Nanobody variants against the Arthrobacter ATP synthase F subunit

A phenylalanine sat on a helix of the Arthrobacter ATP synthase F subunit, with a glycine on one side and a leucine and a valine just beyond it. This largely hydrophobic patch was the site for the nanobody discussed here. All structures and binding outcomes below came from computational prediction, not measurement.

Target sequence: MGADFKPGSAGPGRIAAIGEDALVEGFRLVGVSVHACTNGPEVLRAWRSLPKDTAVVVLTPRAAQALGPALSDFRSPMTVVLPS

Starting nanobody: EVQLVESGGGLVQPGGSLTLSCAASGFTGIIAAMAWYRQAPGKKRELVAGVLGPSITNYMDSVKGRFTISRDNAKNSVYLQMNSLRAEDTAVYYCAALIMDTGGNAHTYWGQGTLVTVSS

Folding the sequences together gives this model.
């Protein structure tokens, strides 16, 4: 892959998921990089470890709560929070 | 009983096009993701393309720009438009779905496959 992002264009990026194992493991089916986490500190570490070409992150509701204001950074990947 | 039924496979010349279809039925709950995998003789099954939720897509490098995955939620269906086909695209193509039932459990389901042969 190794997509080069140019101003005004977007290539496909990587997709990751962060949260409780039972809620996120199945997303491997579509090539999502799954980060199973049991607590807030693990969520933060997973978030910080994401490759810079990550385009979309699927989050469980608890993972989204743990990240808090980090989600508001305009440089952050797009996030999708699973329903509770 | 959950069923995934693929269709659209066949014989095509290099440079040609095919559209694969897959319809899901017999489930309750939500289809969280759908995907196309393929398996050539003697090789491992590999992800070709996936769609997360209604429209977030992911493609293997060798098909990007040639294949397009799309989903029709009203029909519980996923499609793979395959253009500029090459001999190395020859494989059995399998539809897969991640389905979350009403009890909150997630399960992966597979179709039986449809053969695509690219040959001159």

Numbering runs sequentially along each chain, without an antibody scheme. At the start, binder A32, L52 and L98 lay against target F27, binder Y37, A96, T108 and W110 surrounded target L29, and binder A33, L47 and N58 met target V30. This was the first working design.

Trial 1 combined A33P in CDR1 with L52W in CDR2. The alanine had rested on target V30, and the leucine on target F27 and V58. The pair was predicted to weaken binding. No reliable complex emerged, so any reason is an inference: proline may have strained the loop, or tryptophan may have been too bulky.

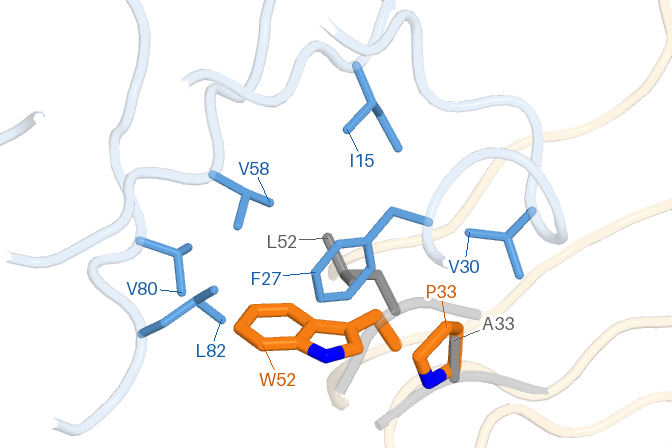
A33P and L52W overlaid on the earlier pose near target F27, V30 and V58, with old side chains gray, new ones orange and target residues blue. Each close-up shows one of several predicted models, with close polar atoms joined by dashes; the discussion ignores those that don't recur across predictions.

Trial 2 made G50I and V51F, at neighboring CDR2 positions that only grazed target V30. Computed binding went down, and the nanobody could not be placed with confidence. A branched side chain may not have fitted where glycine had been, although the phenylalanine could also have been responsible.

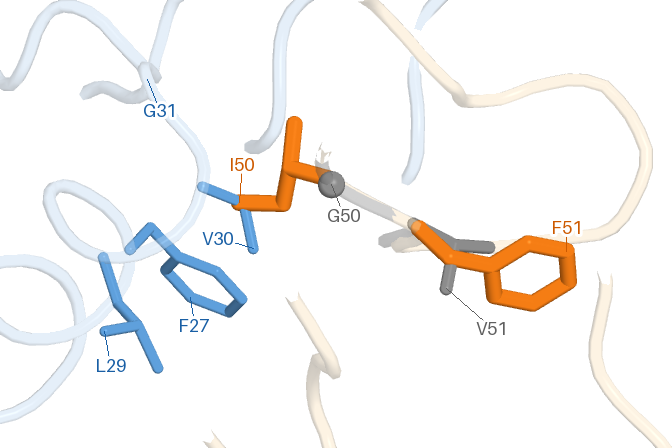
G50I and V51F overlaid on the earlier pose, with target F27, L29, V30 and G31.

Trial 3 paired G50F, at the edge of target V30, with L98S in CDR3, where leucine had covered target G26 and F27. Predicted affinity was lower, with no dependable pose. Serine would leave a hydrophobic surface uncovered and phenylalanine might crowd the valine, and either could account for the loss.

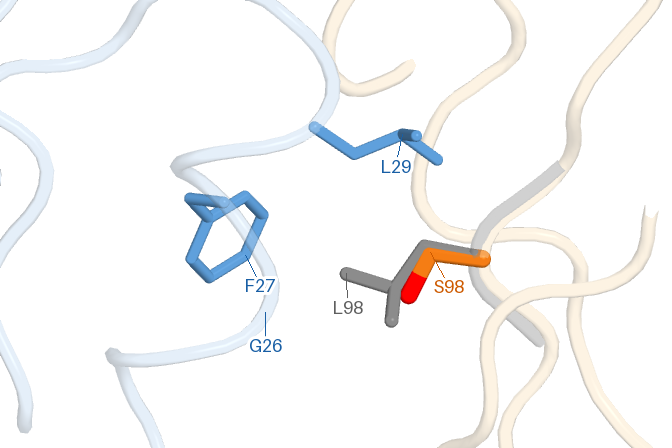
L98S overlaid on the earlier pose, with target G26, F27 and L29.

Trial 4 introduced V51L and A97R, replacing residues in marginal contact with target V30 and L29, respectively. Computed binding was essentially unchanged, and the mutations were not kept. Both new residues stayed just as peripheral. They probably pointed away from the interface, which would explain how a large, charged arginine was tolerated.

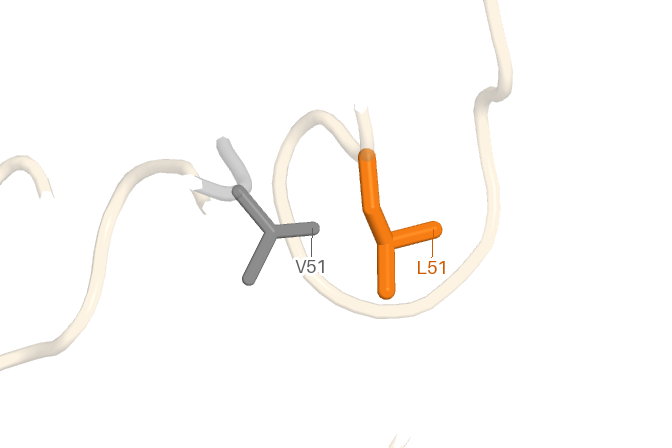
V51L, with no target residue near enough to be drawn.

Trial 5 tested A33E with N58M. Binder A33 had touched target V30, while N58 in CDR2 lay against target I15 and hydrogen-bonded to the V30 backbone. The mutations were predicted to impair binding, and the pose became uncertain. Methionine's side chain could not replace that hydrogen bond, and glutamate would put a charge beside a nonpolar valine, so both were plausible causes.

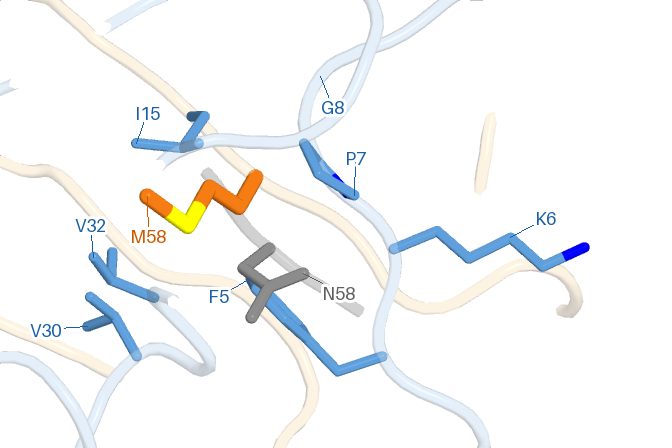
N58M among target residues including F5, I15, V30 and V32.

Trial 6 made I30S in CDR1 and A106Q in CDR3, where neither original residue had a lasting contact with the target. Predicted affinity was much higher, and this became the working design. The nanobody shifted, with Q106 brushing target A22, L23 and G26 while S30 stayed out of contact. Binder L52 now met target F27 and V30, and binder A32 no longer held F27. The longer glutamine may have helped seat CDR3 along the helix, but such light contacts hardly explain so large a gain, and neither mutation was tried alone.

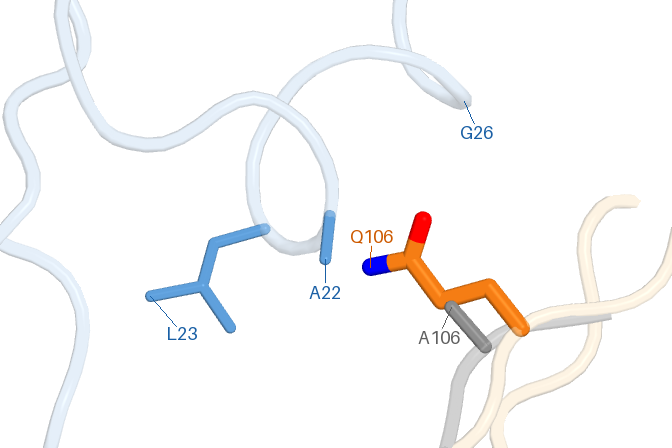
A106Q beside target A22, L23 and G26.

Trial 7 combined N58Y with L98S, changing both the asparagine bonded to the target V30 backbone and the leucine over target G26 and F27. Computed binding fell sharply, leaving no trustworthy pose. Giving up a polar anchor and a hydrophobic contact together was probably costly, though their shares could not be separated.

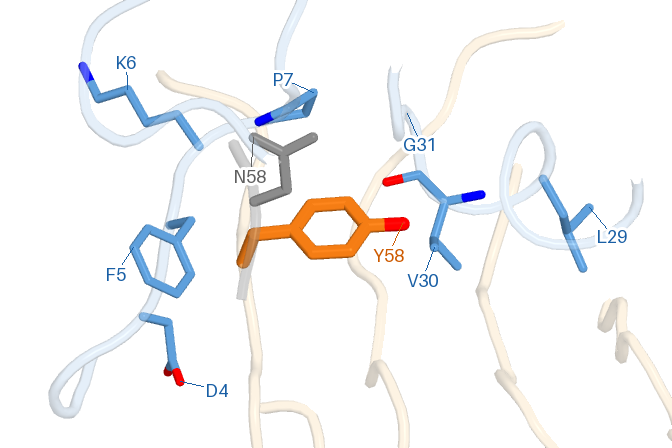
N58Y with target residues including F5, L29, V30 and G31.

Trial 8 brought in Y59F and A97L. The CDR2 tyrosine had skimmed the target loop at G8, S9 and A10, and the alanine had skimmed target L29. This variant was predicted to bind more weakly. F59 lost the loop contact, while L97 remained marginal. The tyrosine hydroxyl may have been useful near that loop, but an effect of the leucine could not be excluded.

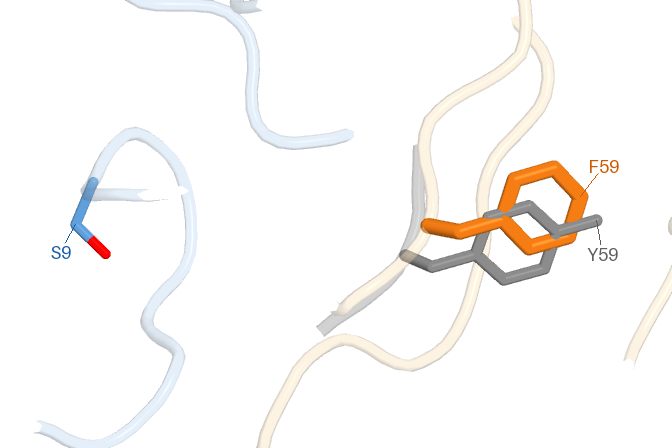
Y59F near target S9.

Trial 9 placed two aspartates in CDR2 through L52D and Y59D. The leucine had sat against target F27 and V30, and the tyrosine near target G8 to A10. Predicted affinity was far lower, and no convincing complex formed. Burying a carboxylate against phenylalanine and valine carries a large desolvation cost, making L52D a reasonable suspect.

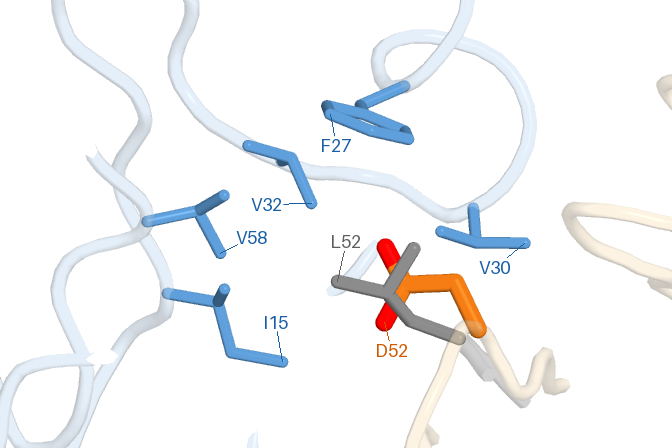
L52D overlaid on the earlier pose, with target I15, F27, V30 and V58.

Trial 10 changed the same two residues, with the same target neighbors, through L52Y and Y59E. It was predicted to impair binding severely, again without a settled pose. Like tryptophan earlier, tyrosine may have been too large for position 52, although the new charge at 59 confounded the comparison.

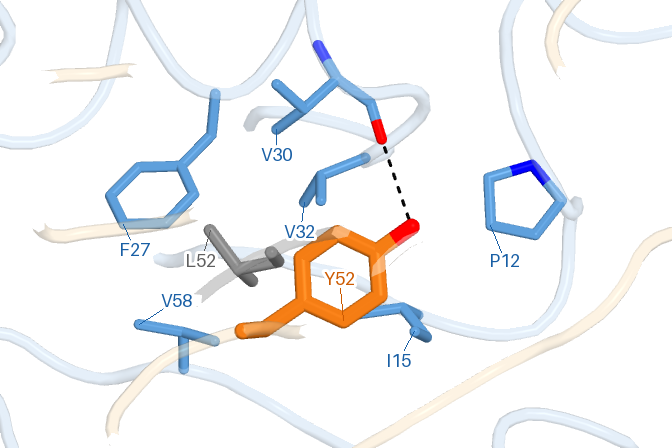
L52Y among target I15, F27, V30, V32 and V58.

Trial 11 joined Y59R, beside the target's S9 loop, with L98I, over target G26 and F27. Computed binding dropped steeply, and the new contacts could not be read reliably. Isoleucine branches closer to the backbone than leucine and might have fitted the helix poorly despite its equal size. Arginine could equally have disturbed CDR2.

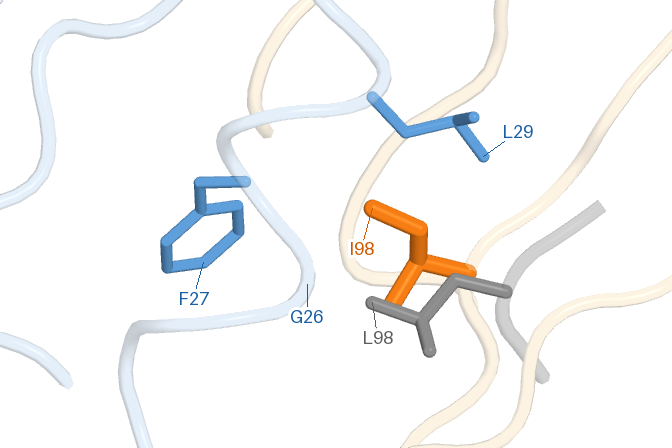
L98I next to target G26, F27 and L29.

Trial 12 made two CDR3 mutations, G103R and Q106L. The glycine had no persistent partner, and the glutamine lightly touched target A22, L23 and G26. The pair was predicted to weaken binding, even though L106 settled against target F27. R103 found no steady contact. The added hydrophobic contact may have been outweighed by losing the glutamine's amide or the glycine's flexibility.

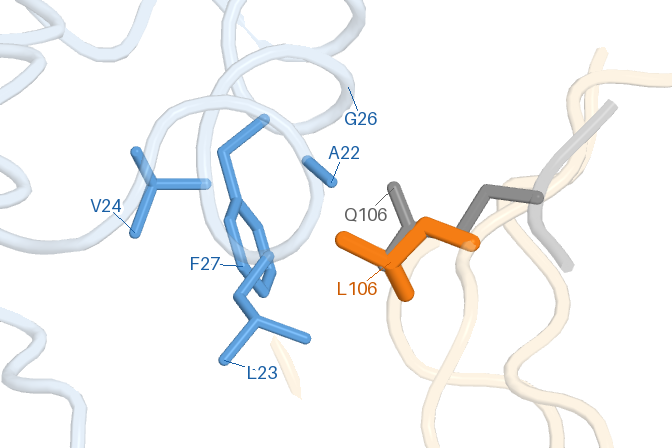
Q106L with target A22, L23, G26 and F27.

Trial 13 tried I56M and N58Q in CDR2. Binder I56 had contacted the target's strand residues I15 and V56, while N58 touched target I15 and bonded to the V30 backbone. Predicted affinity was lower. In a shifted pose, M56 kept only target V56, and Q58 still touched I15 but bonded to the backbone of target G31 instead. Similar chemistry with longer reach seemed to put this edge out of register.

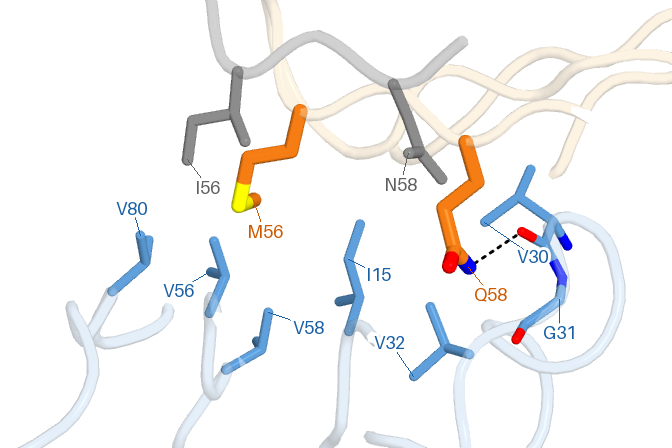
I56M and N58Q with target I15, V30, G31 and V56.

Trial 14 made A33S and G50R, where the alanine had pressed on target V30 and the glycine had only just reached it. Computed binding went down a long way, with no credible pose. All three larger residues tried at position 50 accompanied losses, suggesting little room there, although each came with a second mutation.

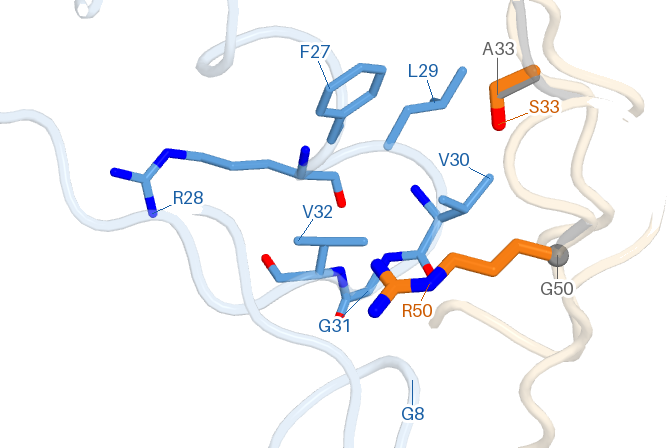
A33S and G50R overlaid on the earlier pose, with target residues including F27, L29 and V30.

Trial 15 installed two aromatics, V51Y and L98F. The valine had been on the fringe of target V30, and the leucine against target G26 and F27. The variant was predicted to weaken binding greatly, and its placement was unresolved. A rigid ring at 98 may have overfilled the space above the helix, or tyrosine at 51 may have disrupted the nanobody's own packing.

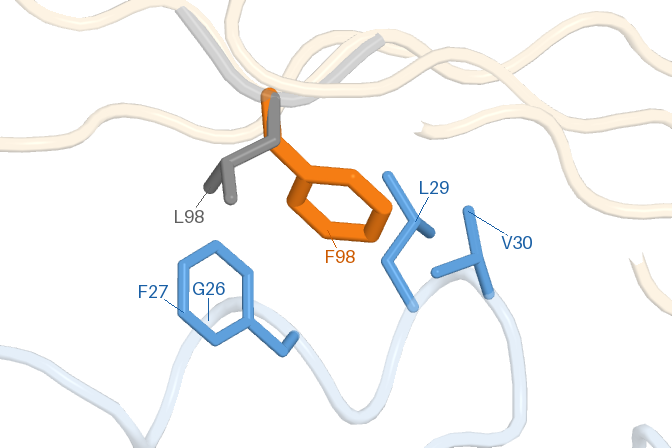
L98F overlaid on the earlier pose, with target G26, F27, L29 and V30.

Trial 16 combined A32L with L52V. In the working design, A32 had no stable target contact, while L52 lay on target F27 and V30. The pair was predicted to strengthen binding, and both mutations were carried forward. L32 reached target F27, and the smaller V52 retained both of the leucine's partners. Growing one side chain while trimming another may have given a better hydrophobic fit around the ring, but the credit belonged to the pair.

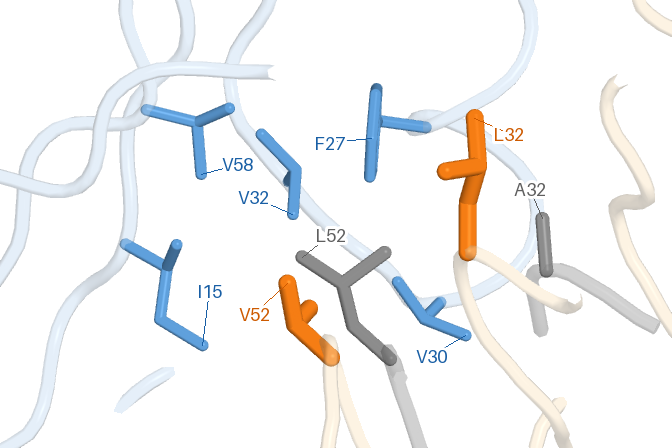
A32L and L52V with target I15, F27, V30 and V58.

Trial 17 made M100F and Q106I in CDR3. The methionine had no regular partner, whereas Q106 by now rested on target L23 and hydrogen-bonded to its backbone. Predicted affinity was much lower. F100 picked up target P83, and I106 still touched L23 but without the hydrogen bond. Together with Q106L, this suggested that the amide mattered more than extra nonpolar surface, though neither trial isolated it.

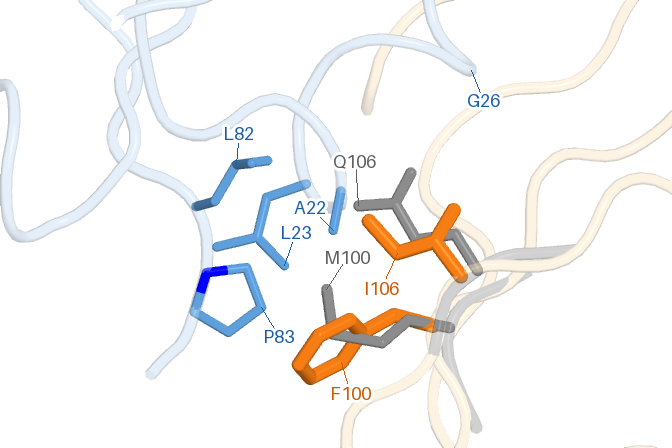
M100F and Q106I with target A22, L23, G26, L82 and P83.

The best design overall came from trial 16. It carried I30S, A32L, L52V and A106Q, had a confidently modelled interface, and was predicted to bind far more strongly than the start.

Final nanobody: EVQLVESGGGLVQPGGSLTLSCAASGFTGSILAMAWYRQAPGKKRELVAGVVGPSITNYMDSVKGRFTISRDNAKNSVYLQMNSLRAEDTAVYYCAALIMDTGGNQHTYWGQGTLVTVSS

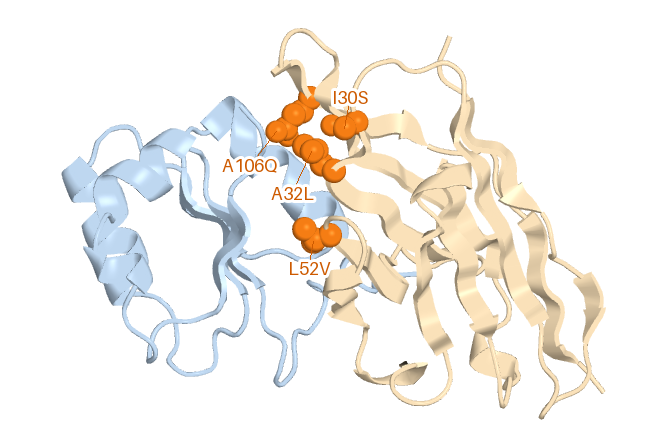
The whole final complex, with the target pale blue, the binder pale orange and side chains that differ from the start as orange spheres.

The predictions favored a closely fitted hydrophobic surface around target F27, L29 and V30. Binder L32, A33, V52 and L98 enclosed F27 with small or medium aliphatic side chains, and A33, L47 and V52 covered V30. Binder Y37, A96, T108 and W110 held target L29, although these were never varied, and binder I56 extended the interface onto target I15 and V56.

Around that core, they favored polar side chains with the reach to form hydrogen bonds: binder Y37, N58 and Q106 to the target backbone at L29, V30 and L23, respectively, and binder D61 to target S9. Keeping the binder's glycine at 50 and tyrosine at 59 was also favored.

Because mutations always came in pairs, the things to avoid were patterns and not isolated effects. Computed binding was lower in variants with aromatics at binder positions 52 or 98, added bulk at 50, charges at 33 or 52, serine or isoleucine in place of L98, or replacements for N58 or Q106.